We begin with a nanobody that sits side-on against its target, a bacterial DUF4258 domain-containing protein, touching it with both framework and CDR loops. Every structure and every effect on binding here is computed, not measured.

The target sequence is: MNFRISQHALDEIQRRAIPFNLLKSVLEKPQQIIPEKNGRHAYQSQVDFGSGKFFLLRAIVADDNDPAVVVTVYRTRKIKKYWKTL

The starting nanobody is: EVQLVESGGGVVQPGGSLRLSCAASGFTISNGPRYWYRQAAGIERELIARISPSGDTLYVDSVKGRFTISRDNSENTMYLQMNSLRAEDTGLYYCAKKADPDRSDGDRIWGQGTLVTVSS

Here is the predicted structure of the unmutated complex.
């Protein structure tokens, strides 16, 4: 599936220093896709940013159009809050 | 009236296969994106597969290569072929559509779900 990255998401990627290869992996091979507000989905995976510690990388996607639009991206250590295993 | 009715769930051993059906009424299955979600006990629903009007598909990584979303427009029905089933695939499976096809931020309409149990 093709993705377009919004300007807001581009700004967040730069500001948060998110490696593009990690974002690409989450968009192409998401470990979970969770419904979010406004008909959007969080494409999310647990990833190692190079320190040996895992973060949850979340991309909020408006994916009911083609191309899908990446609205925003962030990482968090609060994995239990967002990771749906319980 | 708009309805989605899932069927085809059941009990299967690990490694087995099932095919789920989603019969649509009150709308045309091919006129918008369509979704399969699953919900394990105690967990929120997760999107596992999507098919676009053009036929492009998306899968969550855990099912990619094992599950196939498809549709038969002459029967107005969507399918989920599930192969190589695992215990973690156990759950209630829902098909869904956008409630308003012209809104990007609208709700989904869901069926009542069909139960899939993978146990030895």

Numbering runs sequentially along each chain, with no antibody scheme. In the binder's framework, L47 and D61 make backbone hydrogen bonds with target I33 and P30, Y37 hydrogen-bonds to target H41, and I43 and E44 meet the target's C-terminal end. The CDRs face two target loops, one holding N38 and G39, the other an acidic stretch from D63 to D66. Each trial alters the best design so far, which we call the parent sequence.

We first try R108->W in CDR3, and per the model it probably impairs recognition of the target severely. The arginine lies against target G39 and hydrogen-bonds to its backbone. With tryptophan, the binder cannot be placed reliably, so we can only infer that the flexible, positive side chain suits this spot better.

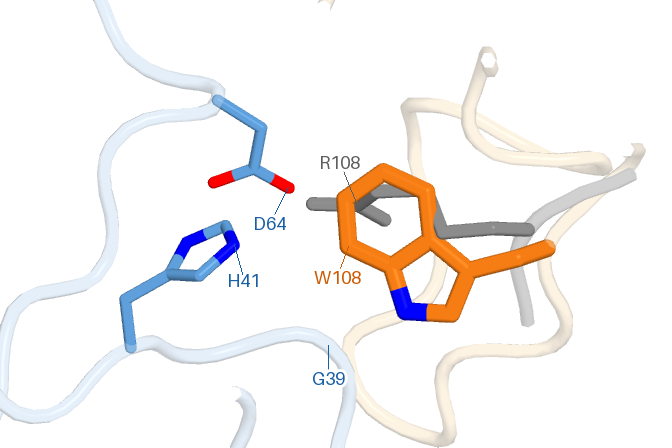
R108->W near target G39, H41 and D64, with the old side chain gray, the new one orange and target residues blue. In every panel, a dashed line is a polar contact in that particular model; some don't hold up in repeat predictions, and the text doesn't count them.

For the binder carrying S104->M, also in CDR3, predicted association is disfavored relative to the parent sequence. The serine only grazes target N38, G39 and D64, and the variant's placement is uncertain. There may be little room for a longer side chain.

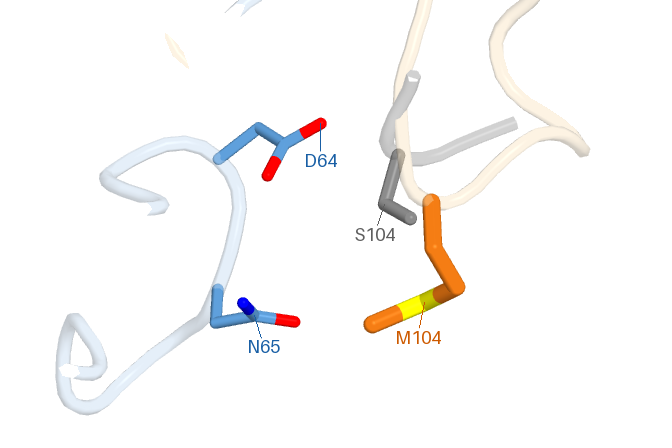
S104->M beside target D64 and N65.

As a result of S104->D, predicted affinity decreases sharply. Again no dependable pose emerges. Aspartate also outgrows serine, and it would bring negative charge near target D64, which may be why it fares worse than methionine.

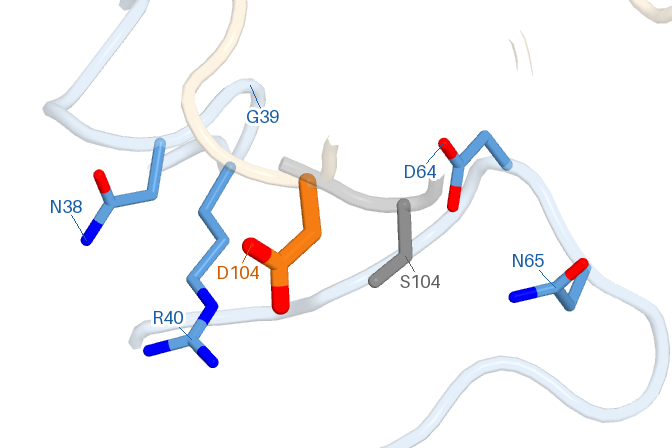
S104->D among target N38, G39, R40, D64 and N65.

In CDR2, R50->V probably impairs binding greatly, the model says. The arginine rests on target M1 and hydrogen-bonds to the backbone of target D63. The variant has no trustworthy pose, but valine's side chain lacks both the reach and the donor groups for that job.

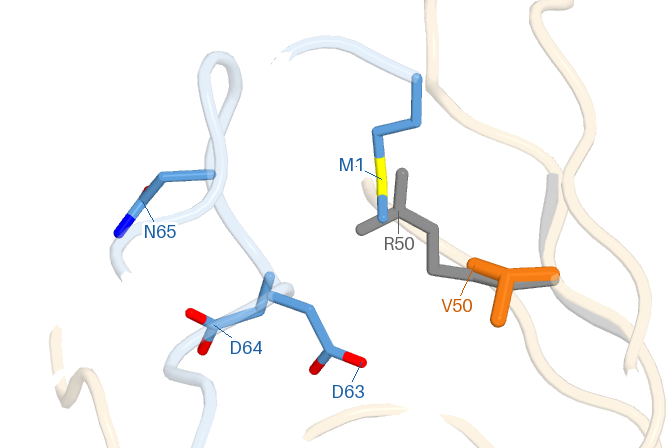
R50->V with target M1, D63, D64 and N65.

All told, the Y59->V variant is predicted to bind much more weakly. This CDR2 tyrosine only brushes target P30 and I33, and the valine version docks uncertainly, so the contacts do not explain a loss this large.

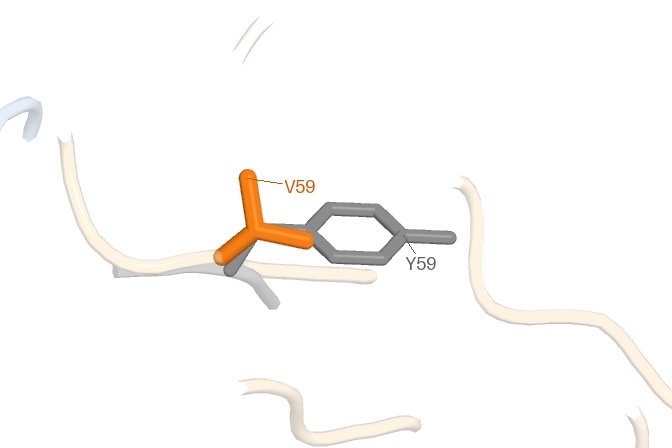
Y59->V, with no target residue close enough to draw.

Per the model, D105->K in CDR3 probably enhances recognition of the target. The aspartate leans on target N38, whereas the lysine has no lasting partner, but binder R108 gains a salt bridge with target D63. Reversing the charge plausibly makes CDR3 a better neighbor for the acidic loop. K105 joins the parent sequence.

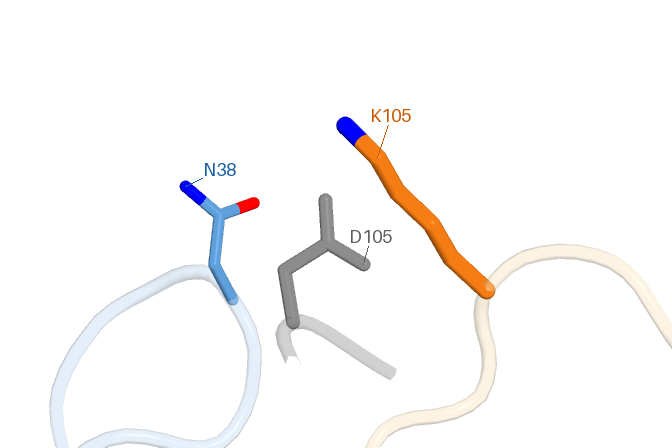
D105->K near target N38.

For the binder carrying R50->N, modelled association is strongly disfavored relative to that parent. The arginine now touches target M1 and D63 and hydrogen-bonds to the backbones of target D63 and N65. Asparagine yields no convincing pose, suggesting that polarity without length is not enough.

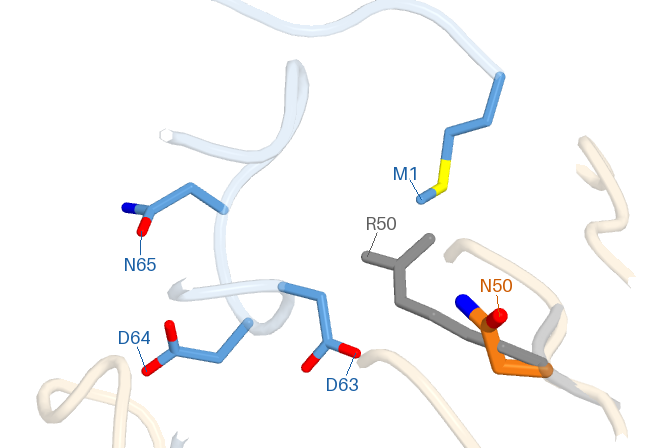
R50->N with target M1, D63, D64 and N65.

As a result of S52->G in CDR2, computed affinity increases. The serine just reaches target D66; glycine makes no persistent contact, and binder S54 loses its hydrogen bond to that same aspartate. These losses do not explain the gain, though glycine may let the loop settle more comfortably. We carry G52 forward alongside K105.

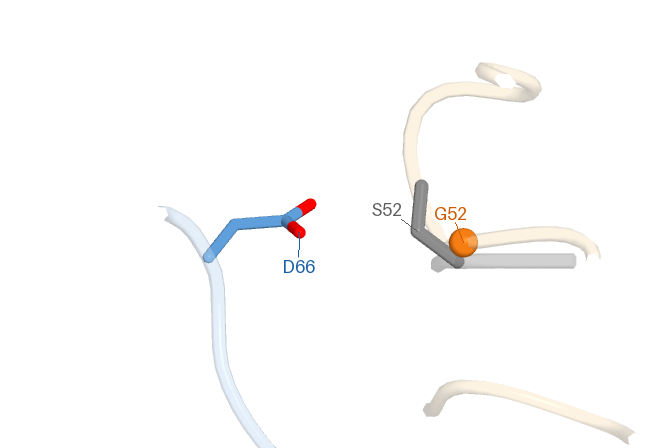
S52->G beside target D66.

Y35->N in CDR1 probably impairs binding badly, according to the prediction. The tyrosine hydrogen-bonds to the backbone of target D63. The variant's position is unresolved, but asparagine is presumably too short to span that distance.

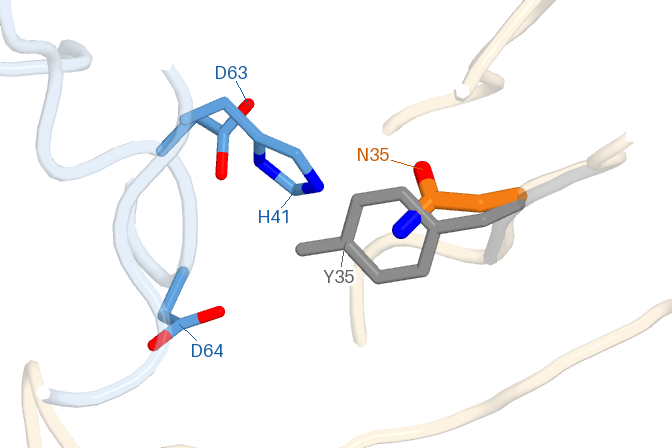
Y35->N near target H41, D63 and D64.

All told, the L58->V variant is expected to bind more weakly. Both side chains at this CDR2 position sit against target M1 and Y43, but with valine, binder V60 loses touch with target Q31. The shorter side chain likely fills this hydrophobic patch less well.

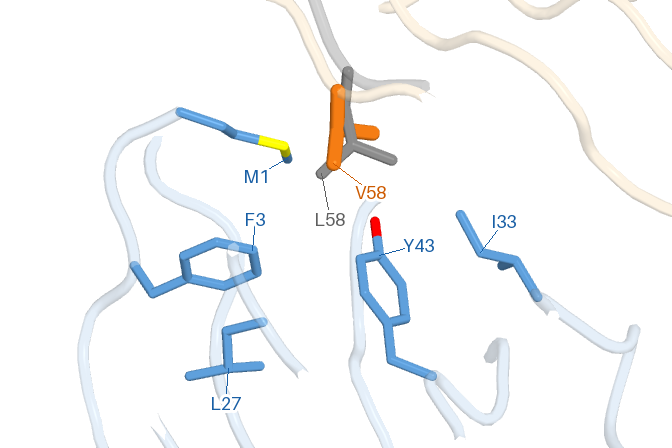
L58->V among target M1, F3, L27, I33 and Y43.

Per the model, R50->Y probably weakens recognition drastically. The parent's arginine contacts target M1 and D63 and hydrogen-bonds to the latter's backbone, while tyrosine gives no reliable complex. Taken with valine and asparagine, this suggests that the site needs arginine's combination of reach, hydrogen-bond donors and positive charge.

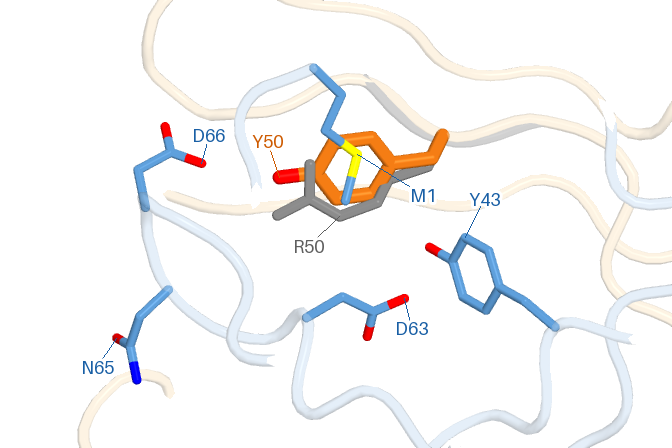
R50->Y with target M1, Y43, D63, N65 and D66.

For the binder carrying P33->N in CDR1, predicted association is heavily disfavored relative to the parent sequence. The proline presses against target D64, and the asparagine variant finds no clear seat. The ring may supply a packing surface that a small polar side chain cannot.

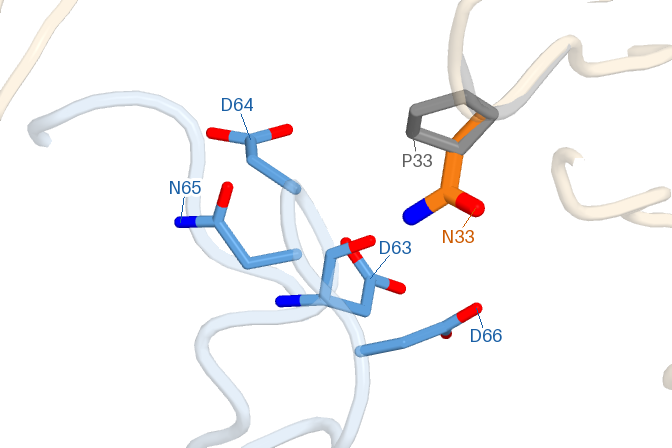
P33->N beside target D63, D64, N65 and D66.

As a result of R108->W, now tried on the parent with G52 and K105, predicted affinity decreases steeply. This time we can read the contacts: tryptophan lies against target G39 and H41 but gives up arginine's hydrogen bond to the G39 backbone. Binder Y35 shifts its hydrogen bond from the backbone of target D63 to the side chain, and binder Y37 stops packing against target H41. Binder R50 gains a salt bridge with target D63, and binder K98 touches target G39, but these gains apparently do not compensate.

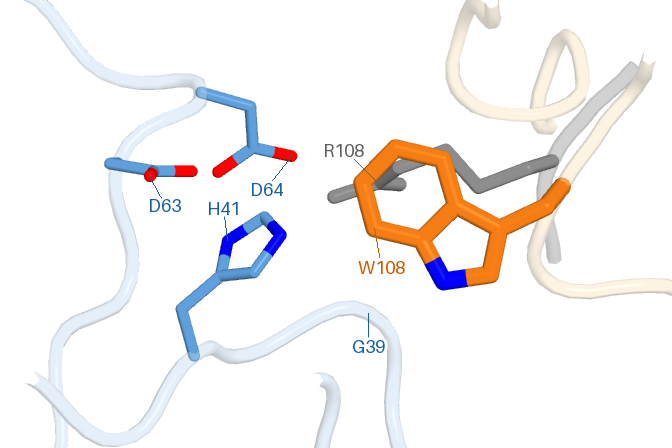
R108->W near target G39, H41, D63 and D64.

P33->Y probably makes little difference to binding in the model. Tyrosine keeps the contact with target D64 and adds packing and a backbone hydrogen bond at target N65, while binder R108 gains a hydrogen bond to the backbone of target R40. In exchange, target D63 loses its backbone hydrogen bond with binder Y35 and its packing with binder R50, and binder E44 loses its salt bridge with target K84. The changes seem to cancel, and the parent keeps proline.

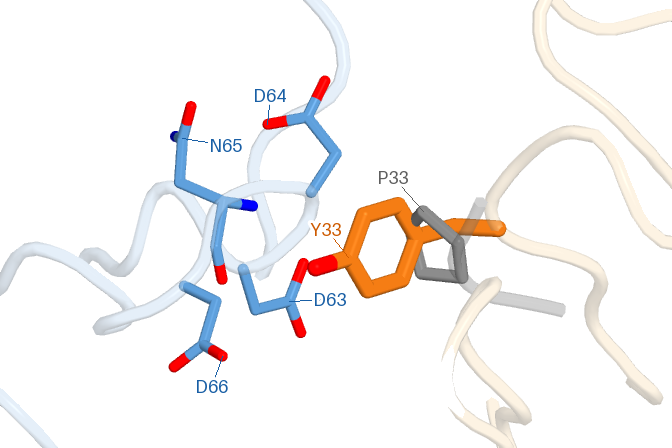
P33->Y beside target D63, D64, N65 and D66.

All told, the K98->H variant is computed to bind more weakly. This CDR3 lysine lies against target D64 and forms a salt bridge with it. Histidine still touches that aspartate and also reaches target G39, but the bridge is gone. Since histidine is mostly neutral, lost charge is the likely cause.

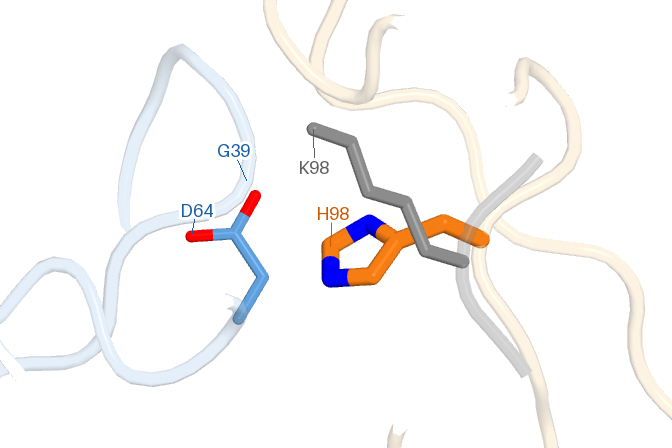
K98->H with target G39 and D64.

Per the model, I29->R in CDR1 probably enhances recognition of the target. Neither side chain holds a steady contact, and binder V60 loses its packing against target I33, so the contacts offer no explanation. A change in loop shape or longer-range attraction to the acidic loop is possible. R29 enters the parent sequence.

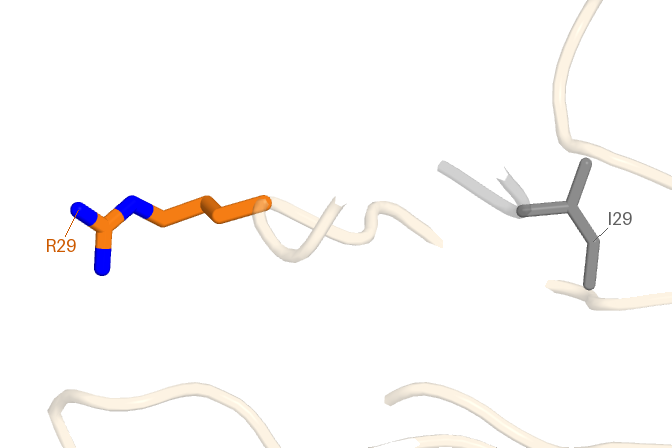
I29->R, with no target residue close enough to draw.

The best design overall therefore carries I29->R/S52->G/D105->K. It is predicted to bind far better than the start, with a confidently modelled interface.

Its sequence is: EVQLVESGGGVVQPGGSLRLSCAASGFTRSNGPRYWYRQAAGIERELIARIGPSGDTLYVDSVKGRFTISRDNSENTMYLQMNSLRAEDTGLYYCAKKADPDRSKGDRIWGQGTLVTVSS

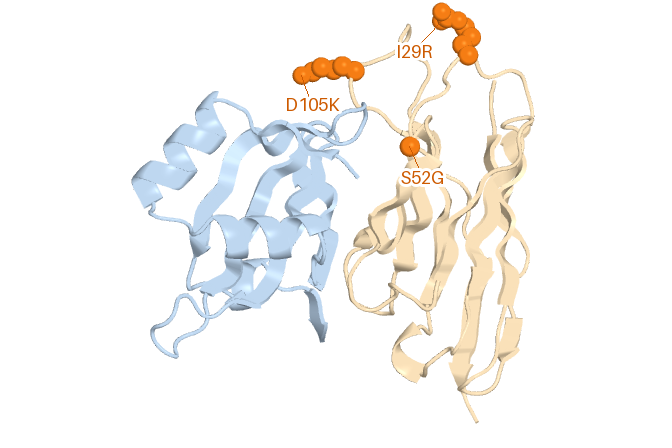
The whole complex, with the target pale blue, the binder pale orange and I29->R/S52->G/D105->K as orange spheres.

So what does this target want? The predictions favor a binder that surrounds the target's D63 to D66 loop with hydrogen-bond donors and positive charge. In the best design, binder R50 and Y35 hydrogen-bond to the backbone of target D63, and R50 also forms a salt bridge with target D66. Binder K98 hydrogen-bonds to target N65 and the D64 backbone, while binder R108 links target G39 and D63. Binder position 33 accepts a ring, either proline or tyrosine, and position 58 prefers leucine to valine against target M1 and Y43. The binder's framework residues Y37, I43, E44, L47, V60 and D61 supply much of the remaining interface, though no trial tests them.

Around the edges, the predictions favor arginine at binder position 29, glycine at 52 and lysine at 105, although none steadily touches the target. They argue against giving up the positive side chains at 50, 98 and 108, shortening the tyrosines at 35 and 59, or placing asparagine at 33. At 104, they favor keeping the small serine over a larger substitution, especially an acidic one.